Engineer: The target is a RidA family protein from Gammaproteobacteria: MSTFTPVIPQGMETYYNDYQFAPAVRSGDLMIISGQLGFNPDGSLPTEPASQIHNAFQAIGYILQSEGLDFDSVIAIDSFHVGDMHQQFQLMIGEKATFIAEPHPAWTAVGVASLAMPEALVEIKVTARIS

The starting design is an 80-residue minibinder: MASKSVELLKKVIEKFERGEKDAEAILEDFEELKKEMKKEGVKDEDYYALDYIYLFWRHFGRSPTIYKNFKKLLKRLEKQ

A model of the two together, with the target as the first chain:
């Protein structure tokens, strides 16, 4: 039977119940974390892309922690950026390095026309290996 | 005996129950509550849960799910 298990950290139930997607899912040895936006704790989105990148990684960290994982479990990153892709690629390298050490995960970074919130500049999706 | 964070959370929930539509109108209450929770050494997951309650209320408005999340957090804080 090929099924998956939703991962719904405390506080994130609204995504699942009201917007019909899981914050993450577990399937076999993998956990797939839905793309995270870079909200501040007060619910605003910072104007600086680096701050949104940092905040998105912090949200990913919370989801990993809810399943007893940390950033050492991350094997792939997909990042989606609005605006200057050259600038954001460099900012992403710097911010990612503060969370993830070697071995480096797979990474795809692309520019997109928009994201779900008008002020959103980055969305980061992560795949982790459960051990 | 209720802790300070429990007292503050009950006040925020009361505002929600009375129909407050604008989460930004209670931002100072949320900040005070987070400050007290940190002083009391609550678990990280409870701290983050409060952040997500505010985030969802701010961007998506009032919902039964947000209310349930408030009540769930209250029960957790009351057990410490």
């Amino acid at each position: 039977m090929s099924t998956f298990t939703p991962v719904i950290p405390q506080g994130m139930e609204t995504y699942y119940n009201d917007y019909q997607f899981a914050p993450a899912v577990r399937s076999g040895d993998l956990m797939i974390i839905s793309g995270q936006l870079g909200f501040n704790p007060d619910g605003s989105l910072p104007t600086e892309p680096a701050s949104q990148i940092h905040n998105a990684f912090q949200a990913i960290g919370y989801i990993l922690q809810s399943e007893g994982l940390d950033f050492d479990s991350v094997i792939a990153i997909d990042s989606f950026h609005v605006g200057d892709m050259h600038q954001q690629f460099q900012l992403m390298i710097g911010e990612k390095a503060t969370f993830i050490a070697e071995p480096h995960p797979a990474w795809t970074a692309v520019g997109v026309a928009s994201l779900a919130m008008p002020e959103a500049l980055v969305e980061i999706k992560v795949t982790a290996r459960i051990s | 005996m209720a802790s300070k964070s429990v007292e503050l959370l009950k006040k925020v929930i009361e505002k929600f129950e009375r129909g407050e539509k604008d989460a930004e109108a209670i931002l100072e209450d949320f900040e005070e509550l987070k400050k007290e929770m940190k002083k009391e050494g609550v678990k990280d997951e409870d701290y983050y849960a409060l952040d997500y309650i505010y985030l969802f209320w701010r961007h998506f408005g009032r919902s039964p799910t947000i209310y349930k999340n408030f009540k769930k957090l209250l029960k957790r804080l009351e057990k410490q």

How does it sit?

Analyst: Its third helix lies across target Met12, Tyr15, Tyr62 and the Phe39 to Ser44 loop, while its fourth meets target Gln10, Glu13, Thr14 and Asp18. The structures, and every gain, loss or tie in binding, are computed rather than measured.

Engineer: Take S63H. The binder's loop residue Ser63 only grazes target Asp18.

Analyst: It is predicted to impair binding, leaving no reliable pose. So slight a contact doesn't explain why.

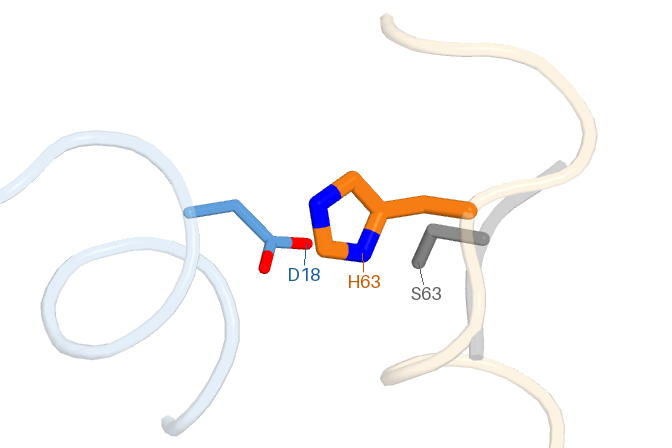
S63H near target Asp18, laid onto the earlier pose, with the old side chain gray, the new orange and target residues blue. The close-ups each come from a single predicted structure, whose polar contacts are dashed; the text counts only contacts that most of the models share.

Engineer: And L55Q+R58H, in helix 3? Leu55 rests on target Phe39 and Gly43. Arg58 touches target Gly43 and Ser44 and hydrogen-bonds to the Asp42 backbone.

Analyst: The pair is predicted to be harmless, with no gain, so the baseline stays. His58 holds no lasting contact, but Gln55 bonds to the target backbone at Asn40 and Pro41, perhaps compensating.

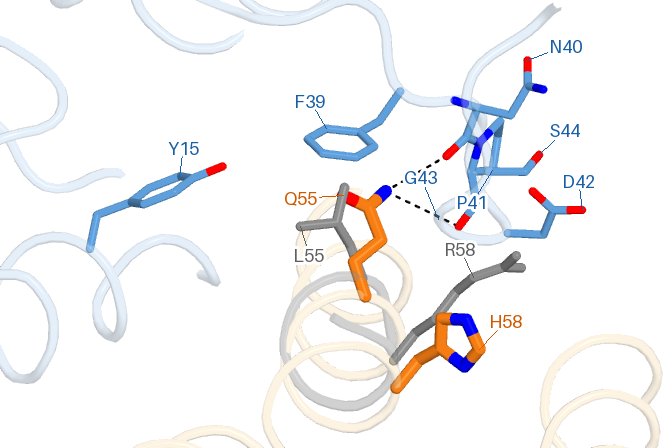
L55Q+R58H beside target Phe39 to Ser44.

Engineer: R58Y+T65N changes that arginine along with helix 4's Thr65, which touches target Glu13 and Thr14 and bonds to Asp18.

Analyst: This mutant is predicted to be harmful and has no dependable pose. Either substitution could be responsible.

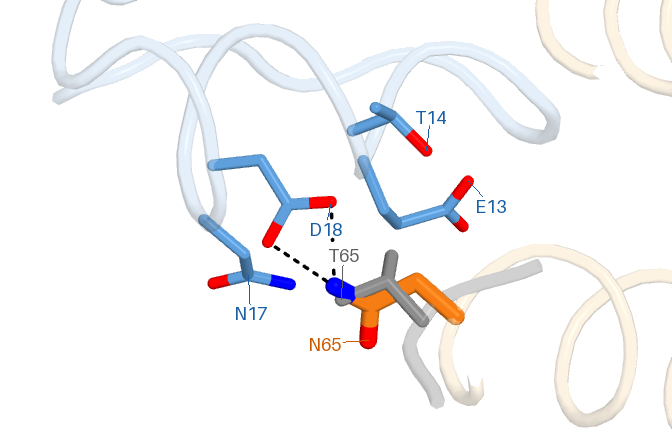
T65N near target Glu13, Thr14 and Asp18.

Engineer: What about N69D? Asn69, in helix 4, lies against target Glu13 and hydrogen-bonds to it.

Analyst: Predicted binding is essentially unchanged, and the baseline stands. Asp69 still touches Glu13 despite their like charges, while binder Asp46 loses its bond to target Gln10.

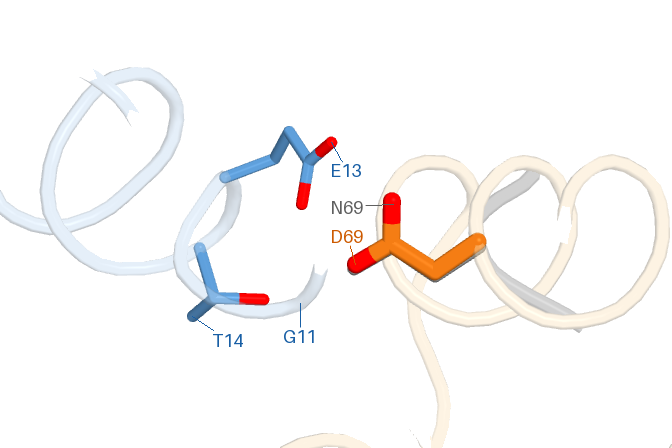
N69D beside target Glu13.

Engineer: Y48W+F56N alters helix 3, where Tyr48 leans on target Tyr62, and Phe56 on target Met12, Thr14 and Tyr15.

Analyst: It is predicted to improve binding greatly and becomes the baseline. Trp48 spans target Gln58, Ala59 and Tyr62, while Asn56 bonds to target Tyr15, which binder Tyr52 now touches too. Broader burial and a fitting polar partner may both help, despite lost bonds to target Gln10.

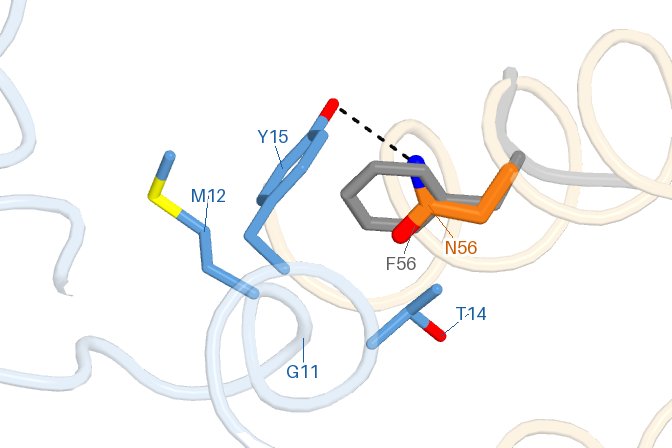
F56N beside target Met12, Thr14 and Tyr15.

Engineer: Y52M+F60H? In helix 3, Tyr52 contacts target Gly11, Met12, Tyr15 and Tyr62, and Phe60 covers target Thr14, Tyr15 and Tyr19.

Analyst: Together they are predicted to be very harmful. No convincing pose emerges, possibly because this aromatic patch needs large rings against it.

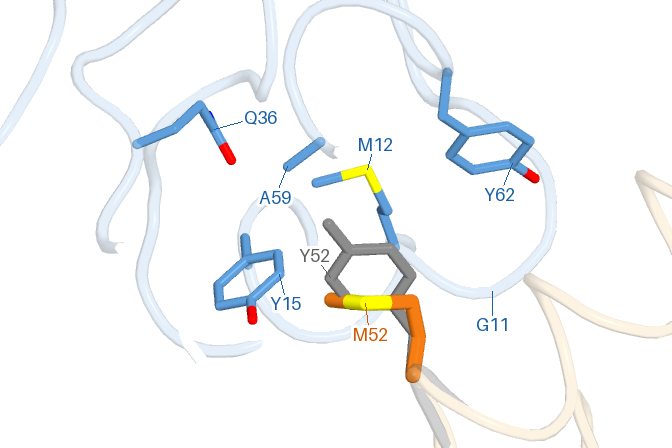
Y52M laid onto the earlier pose, near target Met12, Tyr15 and Tyr62.

Engineer: E45Q+Y52E+R58Y+F60M replaces both rings, the arginine, and helix 3's Glu45, which touches target Gln10.

Analyst: The mutant is predicted to impair binding severely, and its placement is uncertain. Burying a carboxylate at 52 could be costly, though the other substitutions share suspicion.

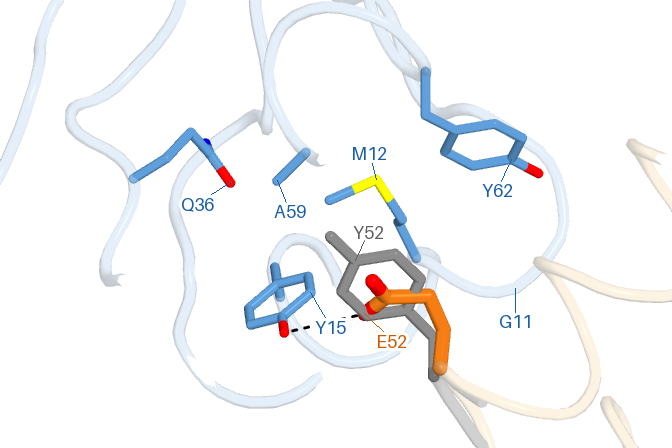
Y52E near target Met12, Tyr15 and Tyr62.

Engineer: How does N69D fare on this baseline? Asn69 still bonds to target Glu13.

Analyst: Here it is predicted to be very harmful, with no trustworthy pose. Charge repulsion alone can't explain the earlier tolerance, so the cost seems to depend on the surrounding interface.

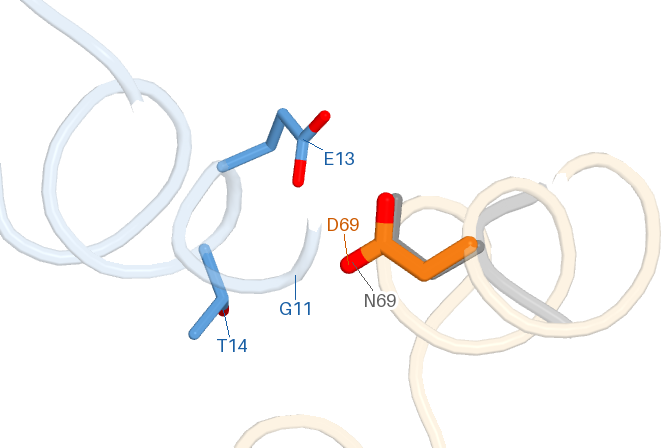
N69D near target Gly11, Glu13 and Thr14.

Engineer: Consider W48Y+Y54F+H59F+S63P. Trp48 spans its patch and Ser63 grazes target Asp18. In helix 3, Tyr54 touches target Asp42, while His59 contacts target Phe39, Gly43 and Met117 and bonds to the Gly43 backbone.

Analyst: These are predicted to impair binding sharply. Phe54 keeps its contact and Pro63 gains target Thr14 and Tyr19, but Tyr48 reaches only target Tyr62 and Phe59 only Met117. Reduced coverage and the missing backbone bond are plausible causes.

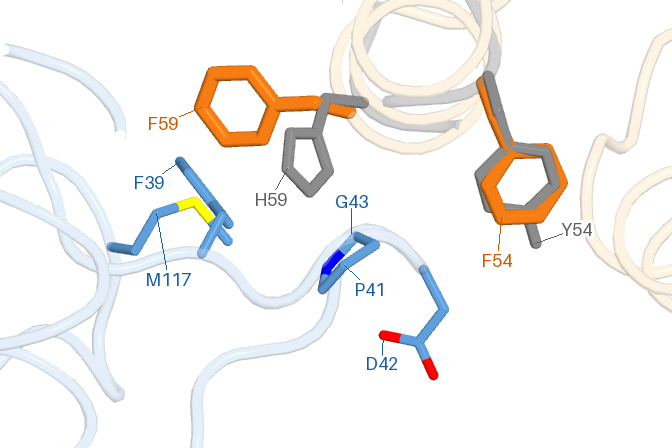
H59F and Y54F near target Phe39, Asp42, Gly43 and Met117.

Engineer: D51F? Asp51, in helix 3, sits against target Pro41.

Analyst: This substitution is predicted to be helpful and joins the baseline. Phe51 touches target Phe39 as well as Pro41, nonpolar surfaces that probably suit a ring better than a charge.

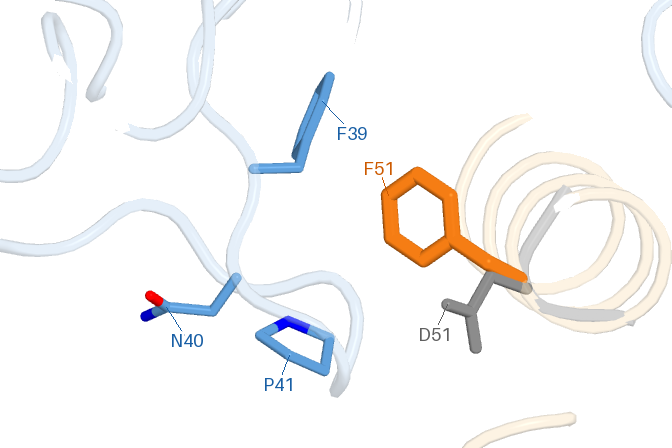
D51F beside target Phe39 and Pro41.

Engineer: W48T+T65Y changes the tryptophan on target Gln58, Ala59 and Tyr62, and the threonine bonded to target Asp18.

Analyst: It is predicted to impair binding heavily, yielding no credible pose. Threonine may cover too little at 48, and tyrosine may crowd 65.

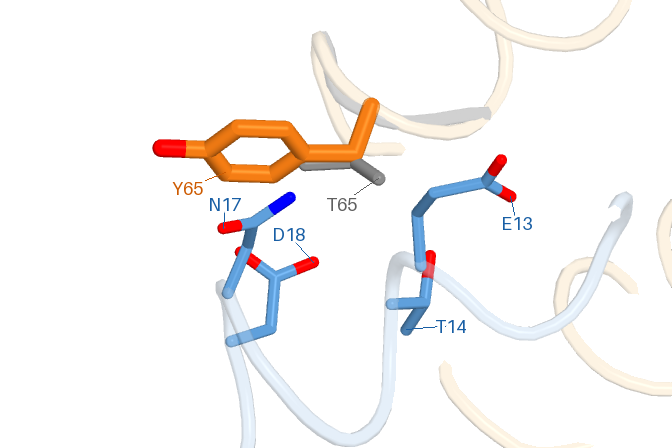
T65Y near target Glu13, Thr14 and Asp18.

Engineer: And E31Q+K43D+N56P+N69D? Helix 2's Glu31 brushes target Asp42, and the binder's loop residue Lys43 has no stable partner. Asn56 and Asn69 bond to target Tyr15 and Glu13.

Analyst: The set is predicted to be very harmful, and no pose is secure. Proline may disrupt helix 3, and Asp69 again brings a like charge to target Glu13.

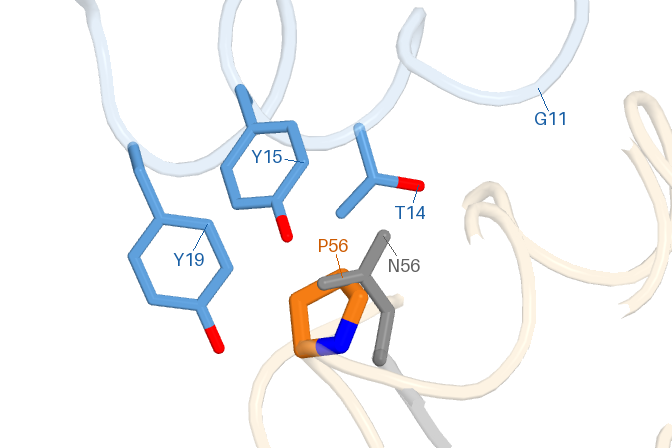
N56P near target Thr14 and Tyr15.

Engineer: In L55A+F60Y, the old leucine rests on target Phe39 and Gly43, and the phenylalanine on target Tyr15 and Tyr19.

Analyst: The pair is predicted to impair binding. Ala55 only skims target Gly43, and Tyr60 trades target Tyr15 for Met117. Thinner packing may be the cost.

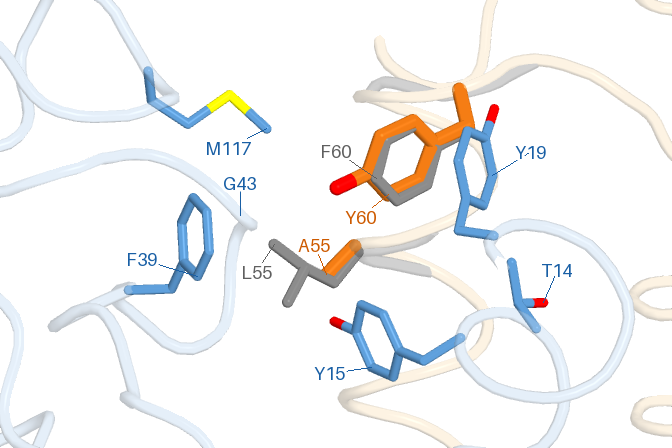
F60Y and L55A near target Tyr15, Tyr19, Phe39, Gly43 and Met117.

Engineer: E45R+T65D? Glu45 touches target Gln10, and Thr65 bonds to target Asp18.

Analyst: That mutant is predicted to be highly harmful. Arg45 hardly reaches target Tyr62. Asp65 bonds to target Asn17 but sits near Asp18, and binder Lys72 loses its salt bridge to target Glu13. Repulsion in this acidic stretch probably contributes.

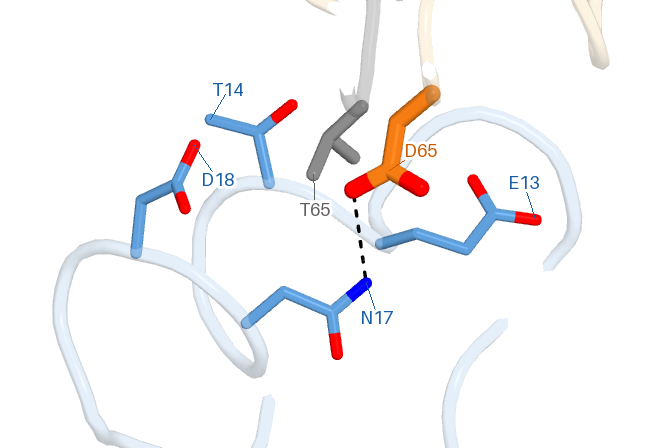
T65D beside target Glu13, Asn17 and Asp18.

Engineer: Take F30Y+K34R+R58K+H59Y. In helix 2, Phe30 has no regular partner and Lys34 grazes target Pro41. Arg58 and His59 bond to the target backbone at Asp42 and Gly43.

Analyst: The combination is predicted to improve binding and becomes the baseline. Tyr30 bonds to the target's Pro41 backbone, and Arg34 rests on that proline. Lys58 keeps only target Gly43, while Tyr59 preserves the backbone bond and the contacts with target Phe39 and Met117. A fuller grip on the loop may explain it, though no substitution is isolated.

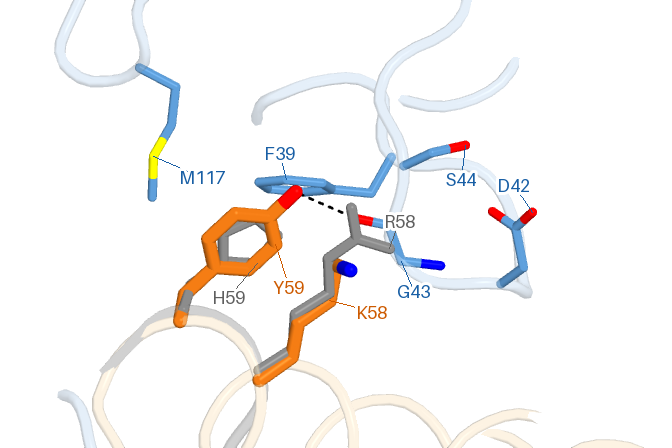
H59Y and R58K near target Phe39, Asp42, Gly43 and Met117.

Engineer: N56Q+F60M? Asn56 bonds to target Tyr15, and Phe60 covers target Thr14, Tyr15 and Tyr19.

Analyst: They are predicted to be harmful. Gln56 bonds instead to target Thr14 and the Gly11 backbone, Met60 misses Thr14, and binder Thr65 loses its bond to target Asp18. The new bonds apparently don't repay those losses.

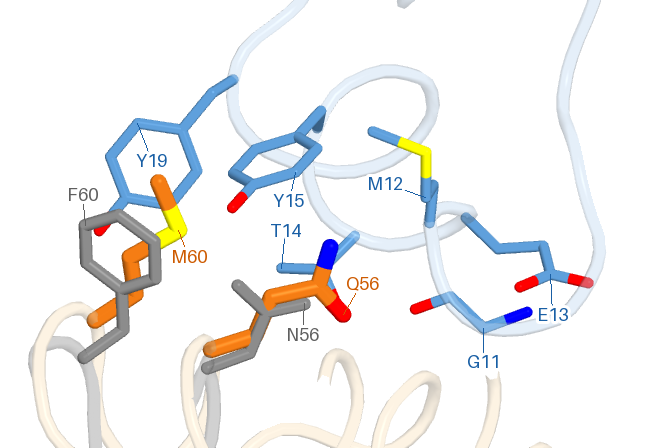
N56Q and F60M near target Gly11, Thr14, Tyr15 and Tyr19.

Engineer: And Y52R+N69I? Tyr52 contacts target Gly11, Met12, Tyr15 and Tyr62, and Asn69 bonds to target Glu13.

Analyst: This mutant is predicted to impair binding greatly. Arg52 bonds to target Tyr15 and Gln36 but leaves Tyr62, while Ile69 touches target Gly11 and Glu13 without a hydrogen bond. Losing the ring, that bond or both may be responsible.

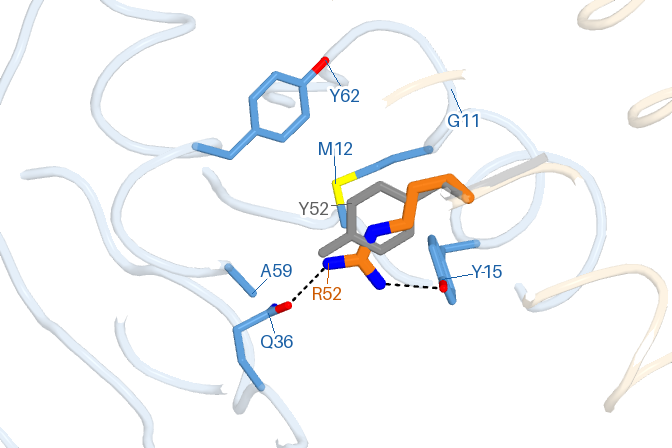
Y52R near target Tyr15, Gln36 and Tyr62.

Engineer: Which design comes out best?

Analyst: The one carrying F30Y+K34R+Y48W+D51F+F56N+R58K+H59Y, predicted to bind far better than the start, with a confidently modelled interface: MASKSVELLKKVIEKFERGEKDAEAILEDYEELRKEMKKEGVKDEDYWALFYIYLNWKYFGRSPTIYKNFKKLLKRLEKQ

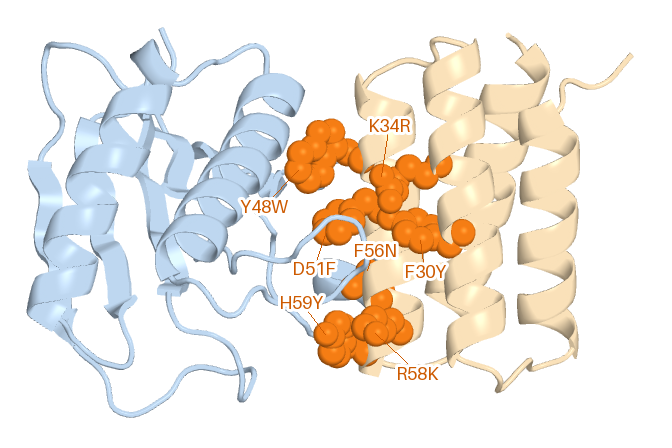
The final complex, with the target pale blue, the binder pale orange and side chains that differ from the start as orange spheres.

Engineer: What does this target want from a binder?

Analyst: The predictions favor large rings along binder helix 3: Trp48 over target Gln58, Ala59 and Tyr62, Phe51 on target Phe39 and Pro41, Tyr52 among target Met12, Tyr15 and Tyr62, and Phe60 on target Tyr15 and Tyr19. They also favor hydrogen bonds from binder Asn56 to target Tyr15, and from binder Tyr30 and Tyr59 to the target loop's backbone. The acidic Glu13 and Asp18 of the target suit binder Thr65, Asn69 and Lys72.

Binder positions 55 and 58 tolerate some change. The predictions argue against acids at 65 or 69, histidine at 63, proline at 56, and giving up the rings at 48, 52 or 60, though most of that evidence comes from combined substitutions.